User: Which surface of the target, the bacterial acyl-coenzyme A thioesterase PaaI, does this 64-residue minibinder cover?

Target: MEMEAQDPAQRLAERCVAAMLERDPASSGLGMRLLRVAPGEAELSMRIVPHMLNGHQNCHGGFIFTLADSAFACACNSFDRLTVGQSCTIHYIRPVTAGTVLTARARRLAEAGRSGIYDVLVLDEQEQVVATFRGQSRTVGGSMLGGE

Starting binder: GKMYEVILGLKRGNMPLPYERAKAKDEEEVEKVVKEFAEKYKDYEYEILVRRGARILEKYYKKQ

A model of the two together, with the target as the first chain:
Amino acid sequence: MEMEAQDPAQRLAERCVAAMLERDPASSGLGMRLLRVAPGEAELSMRIVPHMLNGHQNCHGGFIFTLADSAFACACNSFDRLTVGQSCTIHYIRPVTAGTVLTARARRLAEAGRSGIYDVLVLDEQEQVVATFRGQSRTVGGSMLGGE
Amino acid sequence: GKMYEVILGLKRGNMPLPYERAKAKDEEEVEKVVKEFAEKYKDYEYEILVRRGARILEKYYKKQ
């Protein structure tokens, strides 16, 4: 049905992540763009620009980490439950240079109680893996969209 | 093969957020979808992204 074309869980995910990103000058200041959100999933892009480069003309790992972390945060907060990152591990696989647009794809792998495990792949434009990231999330509160 | 994806974003706060998307099989369909989105959302501030896989190919903007 057209009235049900947007699943309530999908609409909730979109509202939660929109609320987060509206108040996120780090993501916008780095040129991140939300490409897709779904329950427990998010895709963000970021173009690598010269001020992100280290002395070897490669993107500094901190910017790659920030992109992956933002995708993780969007995915784990897509359920209208205040959720924080508790720990994460990143592995840097391939260097990138200015001009490259990176895409981070986050997805939930597992959930038990208040804990969630999320993978993020950071890909270049040829879909080669630039970094892998795994985050452990913890739900610490109730509705993030509540009127209070 | 990978399909093209055309993503219409409407501005919320400091960035466009996806509102509608469509798949397209070739560049001719991409052009048609882009024109359809531009007309459908002509009264909004928007961004239209065209991508294929992880490659972002084109961006189209309208500011208020």

Advisor: It covers an exposed strand of the target, Arg33 to Arg36, the neighbouring helical surface around Ala18, Leu21 and Glu22, and a loop bearing Glu127. All structures and effects here are computed rather than measured, with each effect coming from a comparison of predicted interfaces.

User: The first step is Ala54Gly, in a binder loop. What happens?

Advisor: It is a predicted loss. Ala54 rests against the target's Glu127 and hydrogen-bonds to it through its backbone, whereas the glycine variant has no reliable pose. Removing the methyl group may leave the loop too flexible.

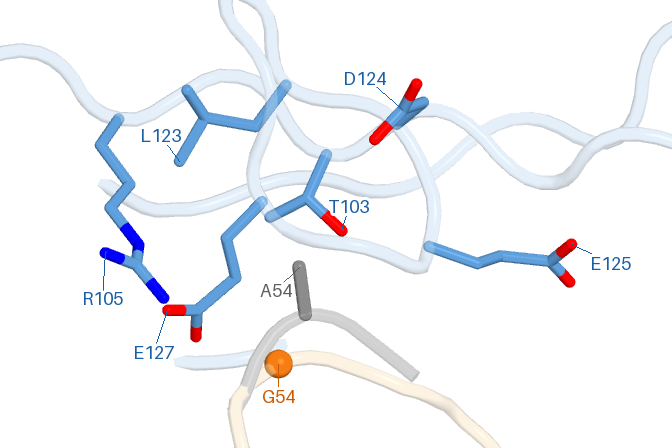
Ala54Gly near the target's Glu127 and Thr103, with the old side chain gray, the new one orange and target residues blue. Throughout, dashed lines are the polar contacts of just the one model drawn; only those that persist from model to model count as bonds in the text.

User: And Gly9Leu, in the binder's first strand?

Advisor: This is predicted to improve binding, and it enters the parent sequence. Gly9 has no stable contact, while leucine just reaches the target's Arg33 and Leu34. That contact is light, so leucine may also help by suiting a strand better than glycine.

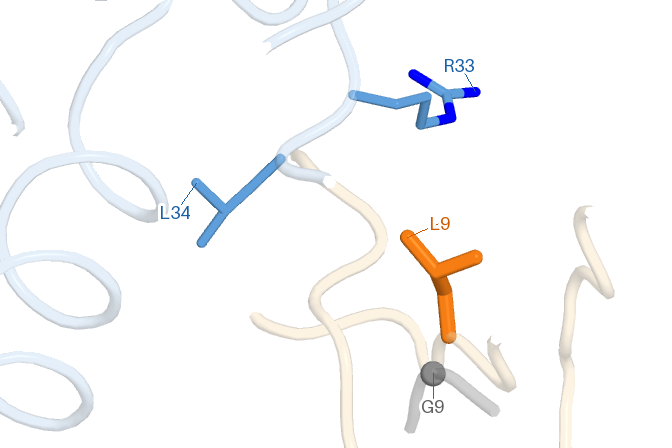
Gly9Leu beside the target's Arg33 and Leu34.

User: What about Phe37Leu, in the binder's helix?

Advisor: The prediction is about level, so Phe37 stays. Its contact with the target's Met1 disappears, while binder Leu17 gains packing on the target's Glu22 and Leu34. The Met1 contact seems dispensable.

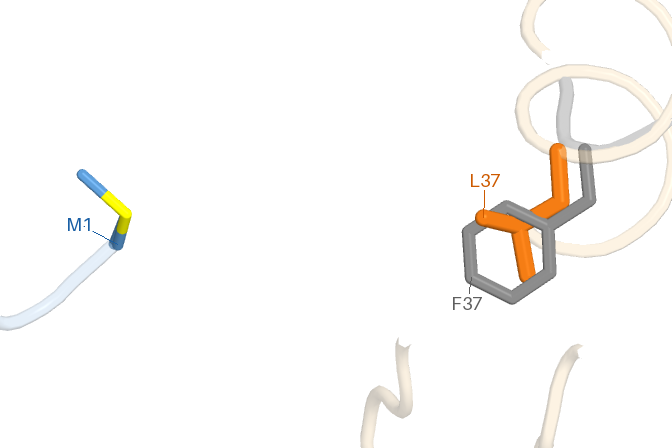
Phe37Leu with the target's Met1.

User: Suppose Arg21Leu and Ala54Lys come together?

Advisor: The pair is expected to give a much weaker binder, and is dropped. In the parent sequence, Arg21 hydrogen-bonds to the backbone of the target's Leu35, and Ala54 nestles against the target's Leu123 and Glu127. The variant cannot be placed confidently. Leucine's side chain cannot make that bond and lysine may crowd the loop, but the effects cannot be separated.

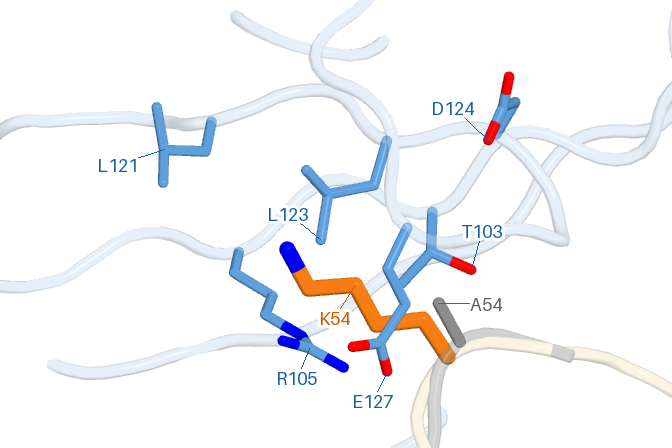
Ala54Lys laid onto the earlier pose, near the target's Thr103, Leu123 and Glu127.

User: How does Arg12Lys fare in the binder's first strand?

Advisor: It is roughly tied by the score, and Arg12 remains. Arginine lies against the target's Glu22 and forms a salt bridge with it. Lysine keeps the charge but has no lasting contact, so the bridge itself appears optional here.

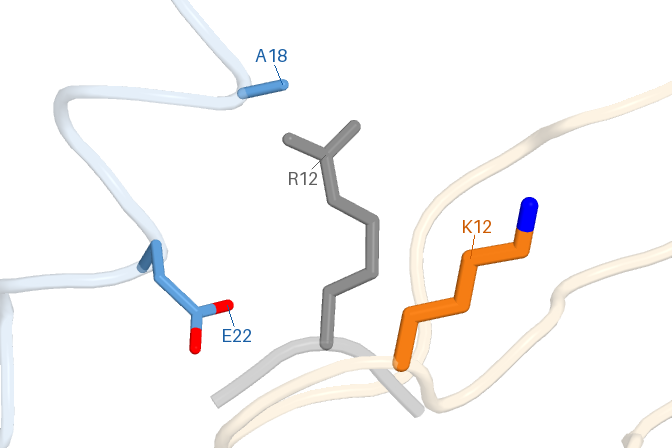
Arg12Lys near the target's Ala18 and Glu22.

User: What does Pro16Thr do in the binder's second strand?

Advisor: It is predicted to impair binding, so proline stays. Pro16 sits against the target's Arg33, which threonine only grazes. Binder Ala54 and Ile56 lose contacts too, suggesting that the rigid ring helps position the wider interface.

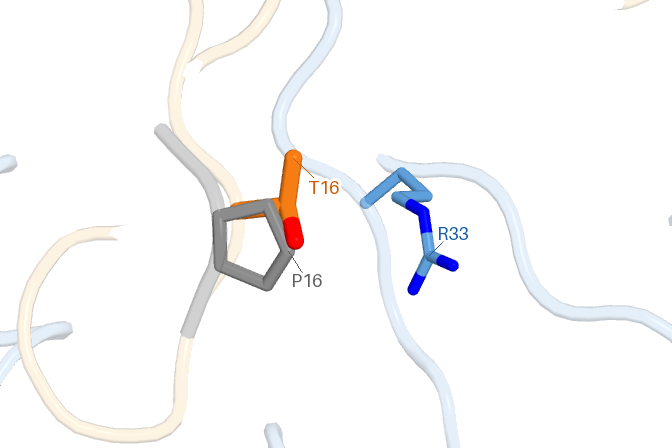
Pro16Thr beside the target's Arg33.

User: And Pro18Ile, further along that strand?

Advisor: This is inferior by the score and is set aside. Proline touches the target's Leu34, and isoleucine extends that to Leu35 and Arg36. However, binder Arg21 loses its hydrogen bond to the target's Leu35, and binder Met15 leaves the target's Ser27. The added bulk may shift its neighbours.

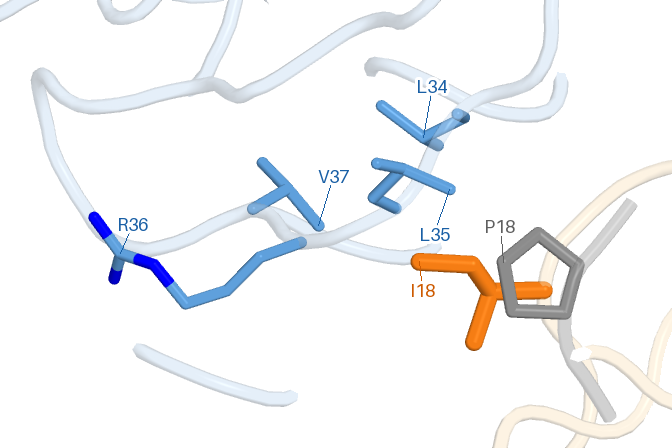
Pro18Ile along the target's Leu34, Leu35 and Arg36.

User: What about Pro18Val?

Advisor: That is a predicted gain, and Val18 joins the parent sequence. Valine packs against the target's Leu34 and Leu35, and both it and binder Pro16 now form backbone hydrogen bonds with Leu34. Unlike proline, valine has a backbone NH to offer in strand pairing. So does isoleucine, so valine's smaller size probably lets the strands meet. Arg21 loses its hydrogen bond here too, so that loss alone is unlikely to explain the isoleucine result.

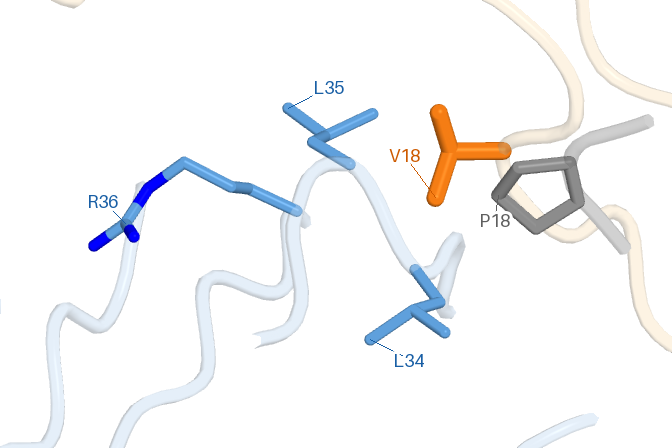
Pro18Val beside the target's Leu34, Leu35 and Arg36.

User: Then Val18Trp?

Advisor: It is a large predicted loss, and valine is kept. Valine's packing and backbone pairing with the target's Leu34 give way to an uncertain pose. The big indole ring probably cannot fit where the strands join.

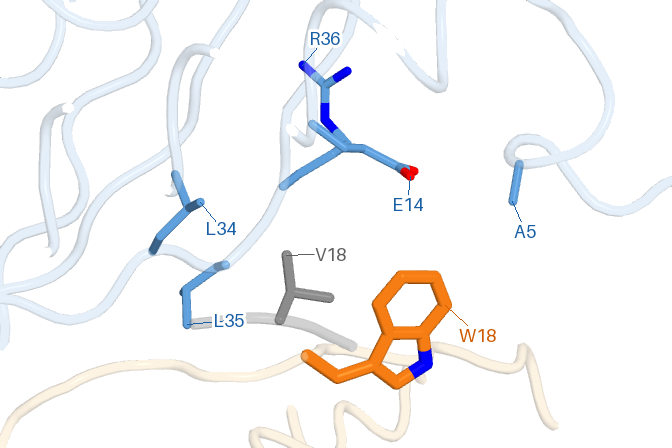
Val18Trp laid onto the earlier pose, near the target's Leu34, Leu35 and Arg36.

User: How about Lys2Arg with Leu17Lys?

Advisor: The result is expected to be a weaker binder, so neither is kept. Binder position 2 bridges to the target's Glu127 either way. Lys17 retains leucine's contacts with the target's Ala18, Leu21 and Leu34 and adds a salt bridge to Glu22, but binder Arg12 loses its own. A charge may sit poorly on this nonpolar patch, though neither edit is tested alone.

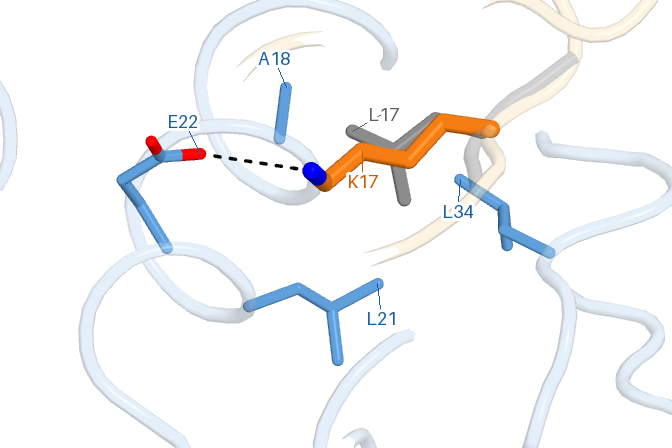
Leu17Lys among the target's Ala18, Leu21, Glu22 and Leu34.

User: What follows from Leu9Phe with Arg12Asp?

Advisor: Together they are predicted to impair binding severely, and both are discarded. In the parent sequence Leu9 leans on the target's Arg33 and Arg12 pairs with its Glu22; the variant has no dependable pose. Aspartate may repel Glu22, phenylalanine may be too bulky, or both.

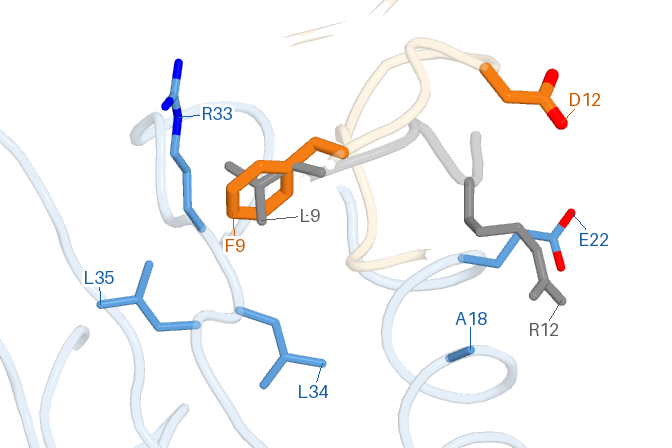
Leu9Phe and Arg12Asp near the target's Glu22, Arg33 and Leu35.

User: And Arg12Ser by itself?

Advisor: It is a predicted loss, leaving Arg12 in place. Serine only brushes the target's Glu22, giving up the packing and salt bridge. Since lysine is tolerated in an earlier step without either, a long, positive side chain may matter more than the exact contact.

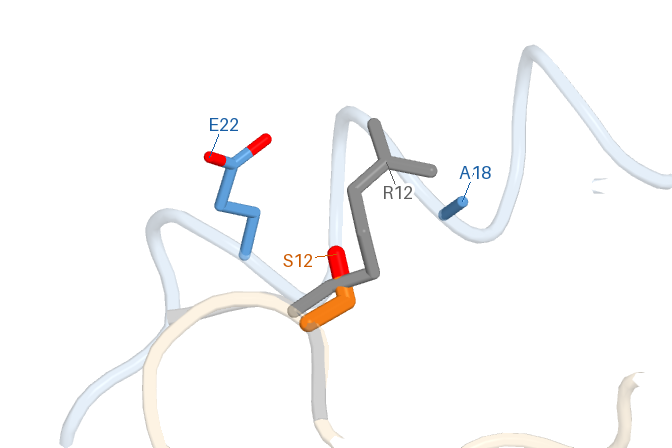
Arg12Ser near the target's Ala18 and Glu22.

User: What if Arg12Lys is paired with Leu49Phe, in the binder's third strand?

Advisor: The combination is far inferior by the score and is not adopted. Arg12 holds the target's Glu22 and Leu49 lightly meets its Arg33 and Leu35, but the variant finds no convincing placement. Arg12Lys alone is neutral in an earlier parent sequence, so suspicion falls on phenylalanine's bulk, without proof.

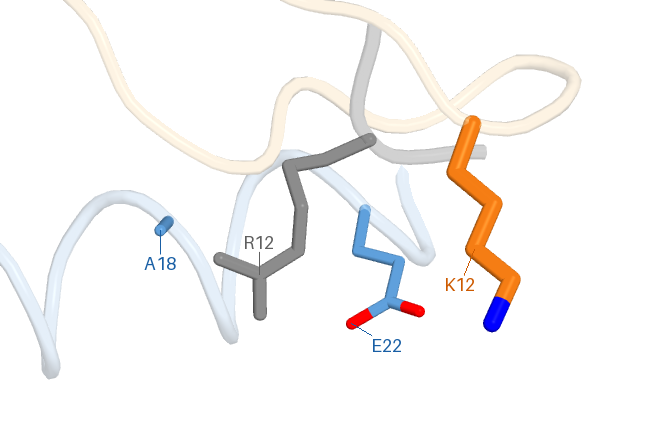
Arg12Lys laid onto the earlier pose, near the target's Ala18 and Glu22.

User: How does Pro16Gln turn out?

Advisor: It is expected to be a far weaker binder, so Pro16 stays. Glutamine keeps the backbone hydrogen bond to the target's Leu34 but loses the packing on Arg33, and binder Ala54 stops packing against the target's Glu127. As with threonine, proline's shape and stiffness seem hard to replace.

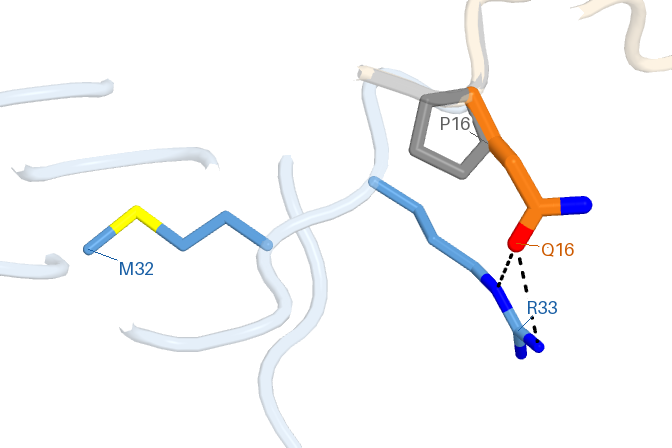
Pro16Gln beside the target's Met32 and Arg33.

User: What about Tyr44Glu with Lys59Glu?

Advisor: They are superior by the score, and both enter the parent sequence. Binder loop position 44 has no consistent target contact before or after. In the fourth strand, Lys59 sits near the target's like-charged Arg33, whereas Glu59 forms salt bridges with the target's Arg33 and Arg47. Binder Leu49 also settles against Arg33. Turning repulsion into attraction is a plausible explanation, but Tyr44Glu may contribute.

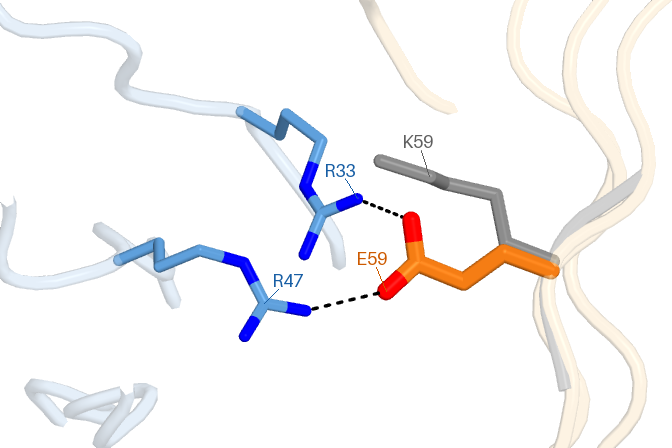
Lys59Glu with the target's Arg33 and Arg47.

User: And Asn14Gly with Arg55Lys?

Advisor: Predicted binding is essentially unchanged, and neither is carried forward. Binder loop position 14 skims the target's Ser28 with either residue, and Lys55 lies against the target's Glu125 as Arg55 does.

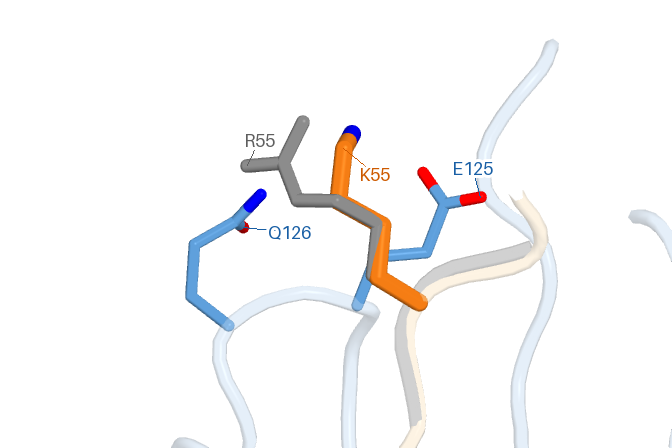
Arg55Lys beside the target's Glu125 and Gln126.

User: What does Arg55Lys do alone?

Advisor: It is about even by the score, so Arg55 remains. Either long, positive side chain rests on the target's Glu125. Binder Ile56 loses contact with the target's Val101, at no clear cost.

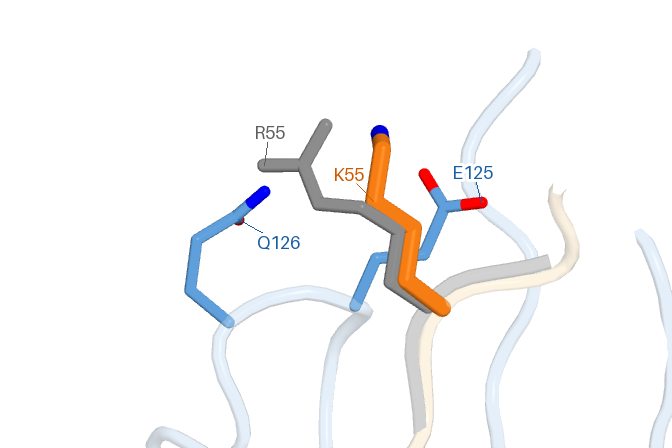
Arg55Lys alone, near the target's Glu125 and Gln126.

User: Which design comes out best overall?

Advisor: The one carrying Gly9Leu, Pro18Val, Tyr44Glu and Lys59Glu. It is expected to be a much stronger binder than the start, and its interface is predicted with confidence.

Final binder: GKMYEVILLLKRGNMPLVYERAKAKDEEEVEKVVKEFAEKYKDEEYEILVRRGARILEEYYKKQ

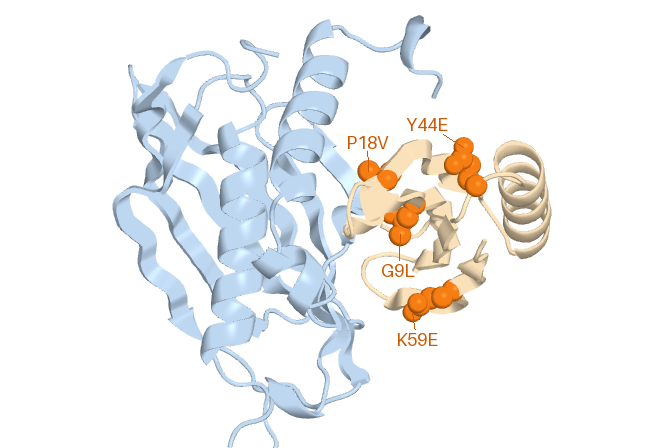
The final complex, with the target pale blue, the binder pale orange and side chains that differ from the start as orange spheres.

User: So what does this target want from a binder?

Advisor: The predictions favor a binder strand paired with the backbone of the target's Leu34, with rigid proline at binder position 16 and compact valine at 18. Nonpolar side chains surround it: binder Met15 and Leu17 cover the area around the target's Leu21, while Leu9 and Leu49 cover its Arg33 and Leu35.

They also favor complementary charges: binder Glu47 and Glu59 facing the target's Arg33, with Glu59 also reaching Arg47, and a long, positive residue at binder position 12 near the target's Glu22. Alanine suits binder position 54 against the target's Glu127, and position 55 accepts arginine or lysine.

They disfavor threonine or glutamine at binder position 16, isoleucine or tryptophan at 18, serine at 12 and glycine at 54. Phenylalanine at 9 or 49, aspartate at 12, leucine at 21 and lysine at 17 or 54 also look risky, though each appears only alongside another edit.